# Refining a minibinder against FliW

The starting design is a 79-residue helical minibinder, modelled against the flagellar assembly factor FliW from Nocardioides mangrovicus.

Target sequence: MISTDLHPHQTAPAAQPDATTSRSDMSDVPLLEMVQPMPGFPAARQFALVQLDEGSPACDLRAVDDPDARFLVVPPDVFFPGYEPVIDDATVERLGIDSAEDVLVLVVVNVGGSLAESTANLRAPVVVNTTTRLVQQVVLDDVDLSLTTPLLAS

Starting binder: PRKLSEEERREIRRKYYADPDLLRRFVEGEEVEVNGVRLTGIAVVAHESGYYPSGLTVRDYLLIYIYYVAYKRREARRQ

This is the structural model for those sequences.
Amino acid sequence: MISTDLHPHQTAPAAQPDATTSRSDMSDVPLLEMVQPMPGFPAARQFALVQLDEGSPACDLRAVDDPDARFLVVPPDVFFPGYEPVIDDATVERLGIDSAEDVLVLVVVNVGGSLAESTANLRAPVVVNTTTRLVQQVVLDDVDLSLTTPLLAS
Amino acid sequence: PRKLSEEERREIRRKYYADPDLLRRFVEGEEVEVNGVRLTGIAVVAHESGYYPSGLTVRDYLLIYIYYVAYKRREARRQ
Repeated sequence: MISTDLHPHQTAPAAQPDATTSRSDMSDVPLLEMVQPMPGFPAARQFALVQLDEGSPACDLRAVDDPDARFLVVPPDVFFPGYEPVIDDATVERLGIDSAEDVLVLVVVNVGGSLAESTANLRAPVVVNTTTRLVQQVVLDDVDLSLTTPLLAS
Repeated sequence: PRKLSEEERREIRRKYYADPDLLRRFVEGEEVEVNGVRLTGIAVVAHESGYYPSGLTVRDYLLIYIYYVAYKRREARRQ
């Protein structure tokens, strides 16, 4: 089960998939399936989204089958409240998105040599459908969005 | 000097999360005095506090910063 949330608010009571569910009561981290491999990690297909600290929005997105494919992610509204990525129809279809309530948007954080050098990738968010458990990193067409947006305000 | 495990570094981060005033001072770089020792932000606080063993990484500092920013946004929404 994914416990990370993009919008302020989501404390879902236990999921109720109608296909239910004999499994939502397990302590195991739910798996996500990457529908298109992330660049540099062609073998990484199944991922876990792991909360790093209780009460923190920060998570690791970790490949089950490639220990080198590990990404620090955050909901972008933590740092970038005006960030409203537009998800194109092909991605909506590929991820099986039926409503906006299924969508979790995360951005990859690049840990720099210092806090000041650390950045977020606003150009290529990670989009999760929390119902289908499909995930994709999506490169957006907006040229004003940066792959290396500073996290610390100057 | 011993490298800290991920679990040990996580426990140190939890101490900052449990003390909002310490968390604020760490991130914002304010000078504080603890047991007669002056502490300042981020890398210097880790050196001077004795509370921040030298085994923390940039990633650990970044995780503390992310927590703080999220905490501040929740505070702002309550107003």

The binder's fourth helix lies across a largely nonpolar surface. Its V58, Y61 and L62 meet the target loop around V111 and L115, while its Y65, I66 and V69 gather around target F79. From the first helix, binder R13 forms a salt bridge and Y17 a hydrogen bond with target D53. Binder R59 and R77 pair with target D60 and D77, respectively.

All structures and binding outcomes here come from computation, not measurement. Each round changes the binder and compares it with the parent, the best design so far.

## Round 1: S49P, Y51E, R59L

The modelled interface is essentially unchanged, so the starting design remains the parent. Leucine at binder position 59 stays against target V111, giving up the salt bridge to D60 but also removing a positive charge near R70, effects that may cancel. Binder P49 grazes target G113, and position 51 makes no lasting contact.

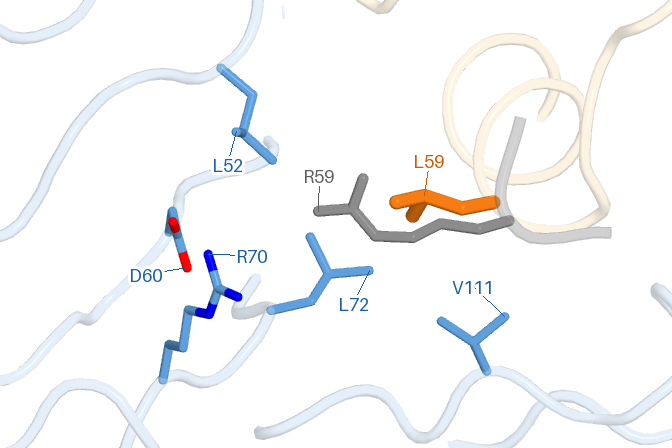
R59L near target D60, R70 and V111, with the old side chain gray, the new one orange and target residues blue. Throughout, dashed lines are the polar contacts of just the one model drawn; a bond that most other predictions lack is treated as absent in the text.

## Round 2: Y16L, S49P, R59L

The modelled interface improves, and this design becomes the parent. Binder L59 and P49 touch the target only lightly. Binder I42 loosens from target L115, but A46 gains a backbone hydrogen bond to that residue, and H47 settles against target A116. Y16L is the change absent from round 1, yet position 16 has no stable contact, so any contribution is presumably indirect.

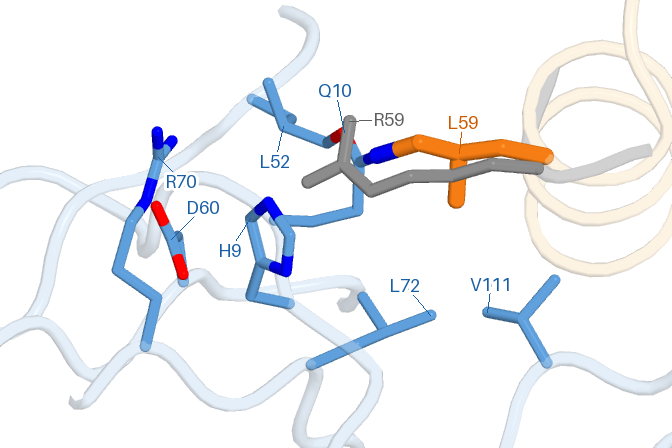
R59L among target D60, R70, L72 and V111.

## Round 3: R13I, E48Q, L59F

This variant is less likely to bind, by the model, and is dropped. Binder F59 rests against target L72, and Q48 skims target G113 and S114 as glutamate did. Isoleucine at 13, however, cannot form the salt bridge to target D53, a plausible cause of the decline.

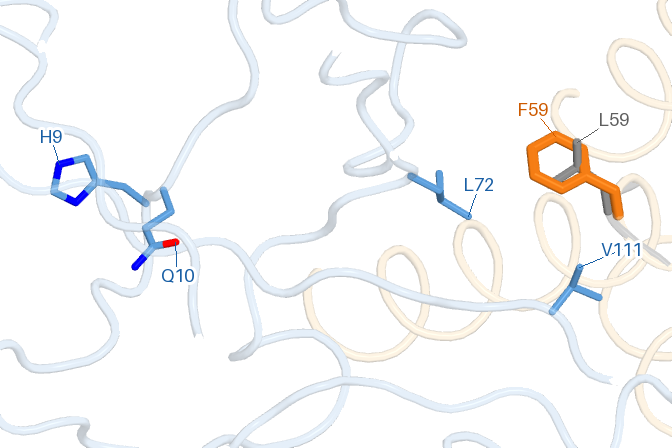
L59F beside target L72 and V111.

## Round 4: R2I, E7A, E8Q

The modelled interface holds level, and the parent stays. These positions near the binder's N-terminus make no lasting contact before or after. Elsewhere, binder A46 gains a hydrogen bond to target S114 and binder V58 meets target G113, without evident benefit.

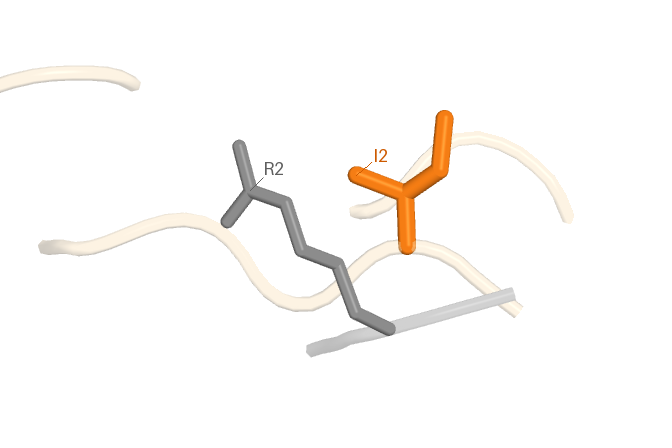
R2I, with no target residue close enough to draw.

## Round 5: E7A, E8Q, V44A

Binding is about as likely as before, by the model, so nothing is carried forward. Removing two negative charges from the binder's first helix and trimming a valine in its third affects only side chains that do not engage FliW.

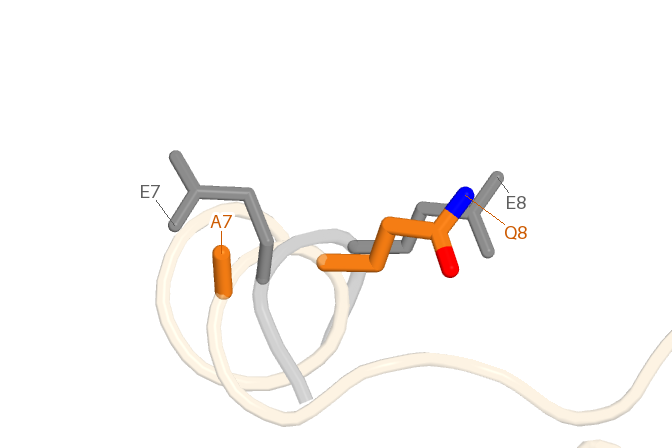
E7A and E8Q, with no target residue nearby.

## Round 6: R2I, E8Q, V44A

The parent is kept, as the modelled interface neither improves nor deteriorates. This regrouping of earlier changes again involves no stable target contact, suggesting that these binder positions tolerate variation.

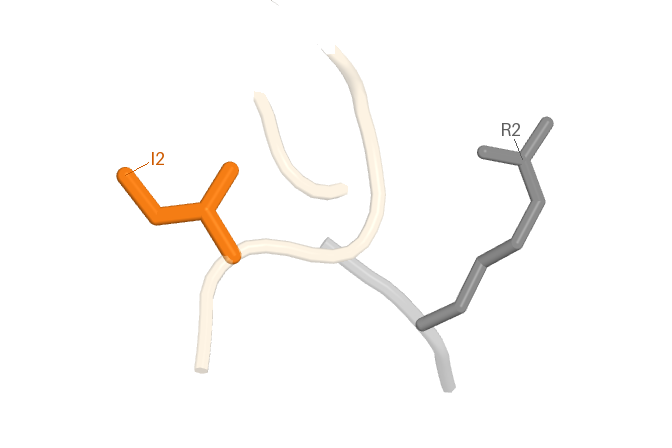
R2I, with the old binder laid onto the new pose and no target residue nearby.

## Round 7: R10E, P49V, L62E

The variant is far less likely to bind, by the model, which cannot place it reliably, and it is discarded. In the parent, binder L62 nestles among target L72, V111, L115 and S118, where burying a glutamate should be costly. R10E also puts a negative charge near target D53, and P49V frees a constrained binder loop, so the blame may be shared.

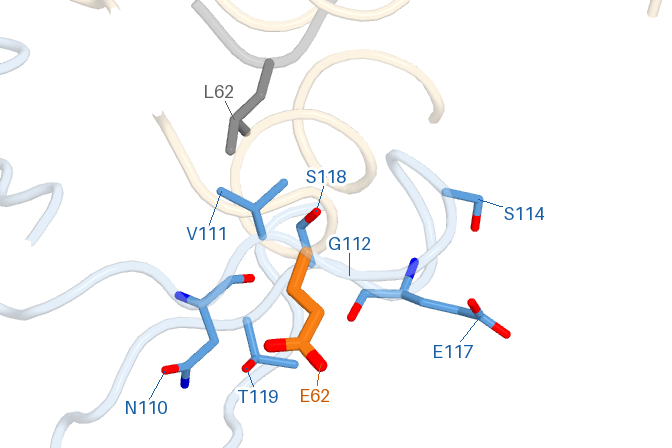
L62E near target V111, S114 and S118, with the variant laid onto the parent's pose.

## Round 8: K3H, Y51E, K72M

With these changes the modelled interface improves, making this the new parent. None of the three binder positions holds a steady contact before or after, so contacts do not explain the gain. The binder becomes more negative overall, but no single change can be credited.

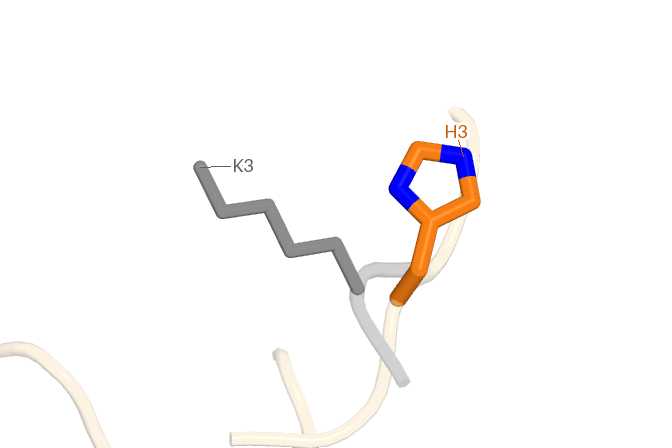
K3H, with the old binder laid onto the new pose and no target residue nearby.

## Round 9: R13Y, V58Y, I66F

Predicted binding deteriorates sharply, with no dependable pose, and the parent stands. Tyrosine at 13 cannot supply a salt bridge to target D53. Binder V58 had fitted against target V111 and S114, and binder I66 among target P57, A58, V74 and F79. Aromatic rings may be too bulky for those spaces.

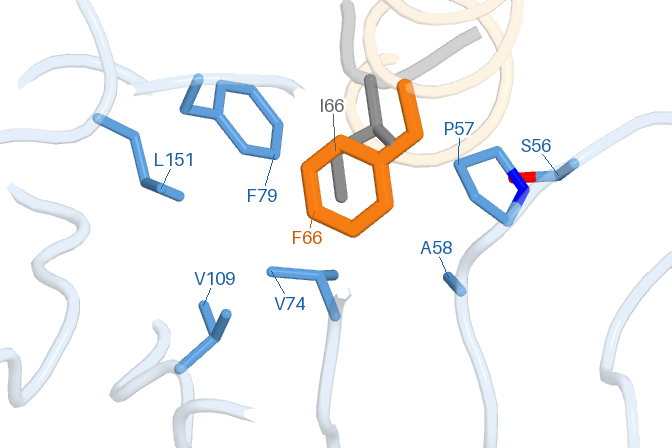
I66F among target P57, A58, V74 and F79.

## Round 10: R13K, Y61M, L63V

The modelled interface deteriorates, and the changes are set aside. Binder K13 preserves the salt bridge to target D53, and M61 sits more firmly against target L115. The shorter V63, however, no longer brushes target A58 and L72, and binder I66 loses target V74. Looser seating of the fourth helix may be responsible.

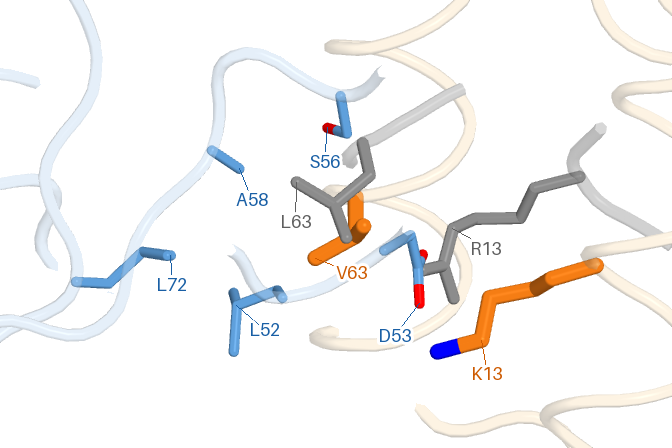
L63V and R13K near target L52, D53, S56 and A58.

## Round 11: H3K, E48Q, M72R

By the model, the likelihood of binding hardly moves, and the parent is retained. Binder Q48 keeps its light touch on target G113 and S114, while positions 3 and 72 remain uninvolved. Restoring positive charge at both has no clear cost, which argues against a simple charge explanation for round 8.

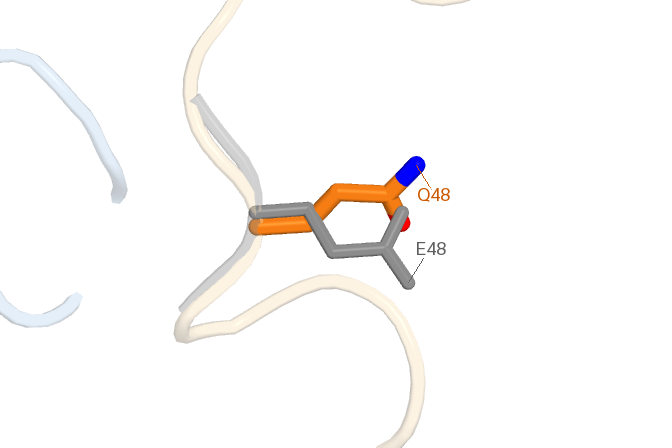
E48Q, with no target residue close enough to draw.

## Round 12: E6D, I42V, Y67L

This variant roughly matches the parent's modelled interface and does not replace it. Binder L67 keeps target S56 but lets go of G55, suggesting that a ring is dispensable here. Binder V42 grazes target L115 as isoleucine did, and position 6 stays clear of the interface.

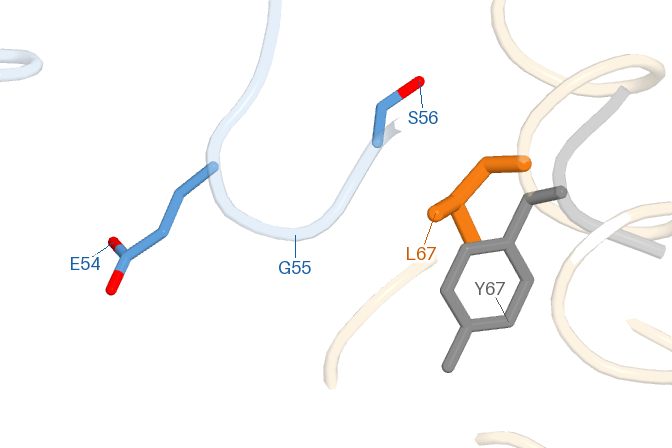
Y67L beside target E54, G55 and S56.

## Round 13: V45A, A46P, V58L

Binding becomes less likely, by the model, so the parent stays. Proline, which has no amide hydrogen to donate, replaces binder A46, and the backbone hydrogen bonds to target L115 and A116 vanish. So do the parent's contact from H47 to target A116 and its backbone bond from G50 to target G113. Binder L58 newly reaches target L115, apparently without compensating, and position 45 makes no stable contact.

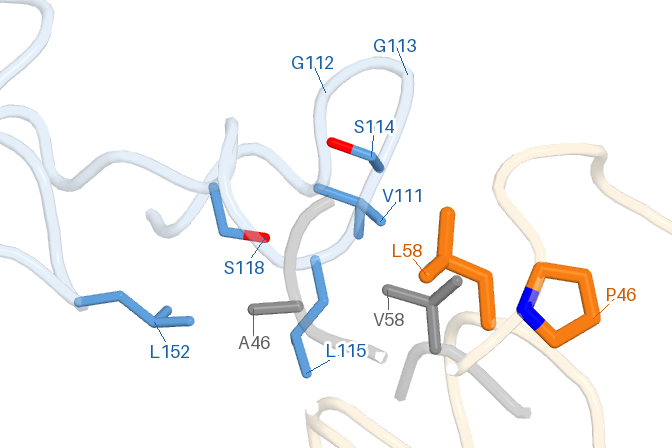
V58L and A46P along the target loop from V111 to L115.

## Round 14: V58Y, I66Y, Y67H

The modelled interface deteriorates severely, and the variant is rejected. Binder Y58 trades target V111 and S114 for L115, Y66 keeps only target P57, and H67 just skims target G55. The binder shifts, losing the hold of A46 and H47 on the target loop. As in round 9, rings at 58 and 66 appear too large, though neither is tested alone.

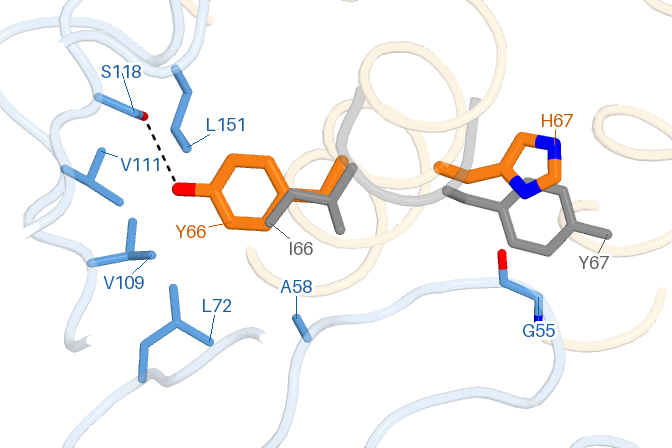
I66Y and Y67H near target G55, A58, L72 and V109.

## Round 15: D21E, E48Q, L59R

No clear difference emerges in the modelled interface, and the parent is kept. Binder R59 regains both its salt bridge to target D60 and its unfavorable proximity to R70, again suggesting an even trade. Binder Y61 draws closer to target L115, while the changes at 21 and 48 add no contacts.

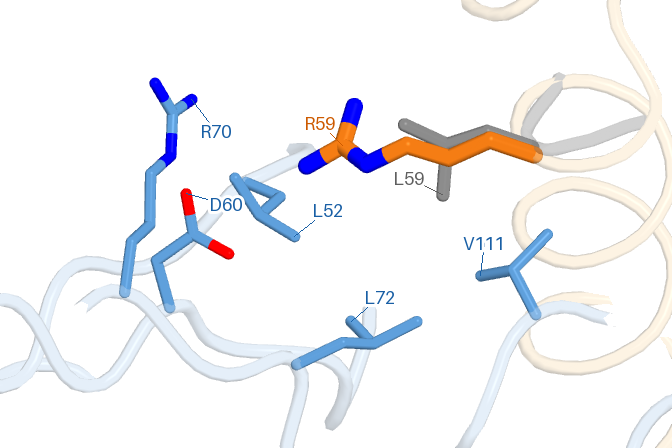
L59R near target D60, R70 and V111.

## Round 16: H47S, V58L, Y71R

The design is less likely to bind, by the model, and is not adopted. Binder S47 loses target A116, and position 71 remains uninvolved. Binder L58, V45 and Y61 all press on target L115, yet the backbone bonds from binder A46 and G50 disappear. Round 13 shares both V58L and these losses, so leucine may be wedging the binder away from the loop.

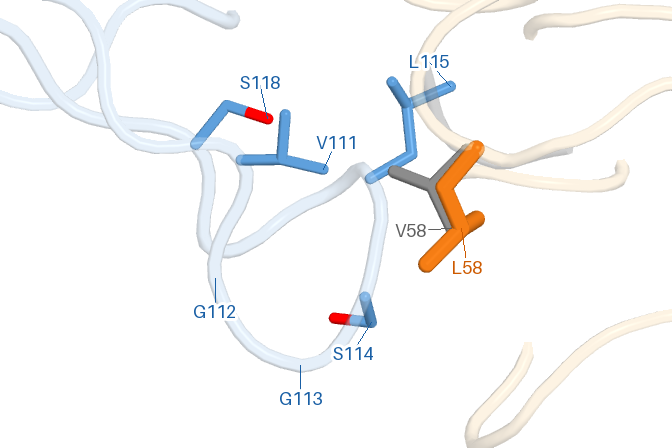
V58L beside target V111, S114 and L115.

## Round 17: I42M, A46H, V69W

Here the modelled interface deteriorates greatly, leaving the parent in place. Binder M42 lies more snugly against target L115, but H46 loses the backbone bonds to target L115 and A116, and G50 its bond to target G113. Binder W69 keeps target F79, while both it and A70 lose target V78. Added bulk at 46, 69 or both probably spoils the fit.

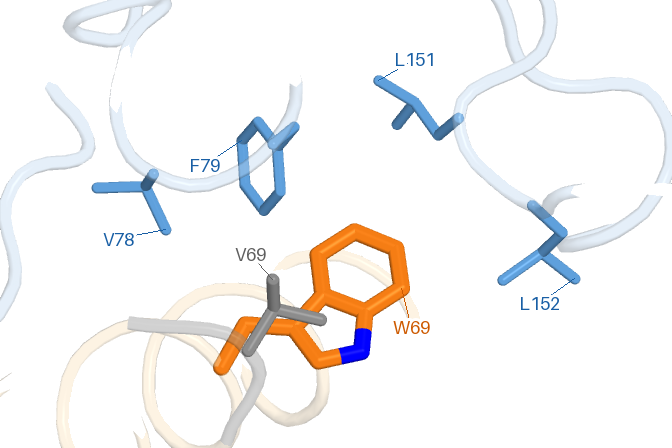
V69W near target V78, F79 and L152.

## What FliW wants from a binder

The best design is the round 8 parent, carrying K3H, Y16L, S49P, Y51E, R59L and K72M. It has a confidently modelled interface and is far more likely to bind than the start, by the model.

Final binder: PRHLSEEERREIRRKLYADPDLLRRFVEGEEVEVNGVRLTGIAVVAHEPGEYPSGLTVLDYLLIYIYYVAYMRREARRQ

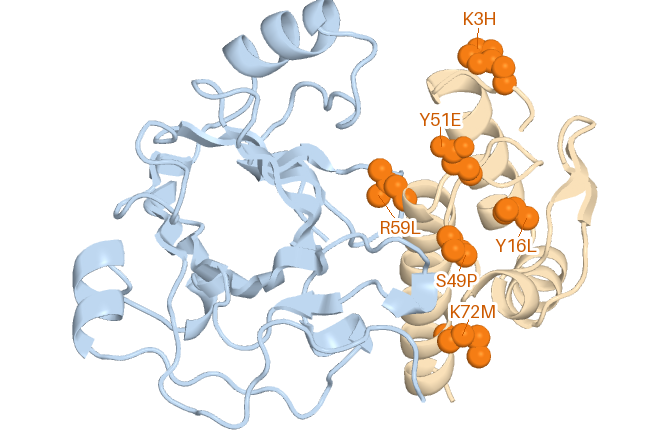
The final complex, with the target pale blue, the binder pale orange and side chains that differ from the start as orange spheres.

The predictions favor a closely fitted nonpolar face on the binder's fourth helix: valine at 58 and leucine at 62 against the target's V111 region, and tyrosine at 65, isoleucine at 66 and valine at 69 around target F79. Binder A70 and R73 extend that face over target V78.

They also favor backbone pairing with the target's G113 to A116 loop, through a small alanine at binder position 46 and glycine at 50, with H47 alongside. Binder R13 and Y17 supply a positive charge and a hydrogen bond for target D53, and every variant replacing R13 fares worse, even with lysine.

Binder positions 48, 59 and 67 and the tested N-terminal sites appear more forgiving. Because changes come in groups, individual verdicts are inferences, but the predictions argue against charge at 62, proline or bulk at 46, and larger side chains at 58, 66 and 69.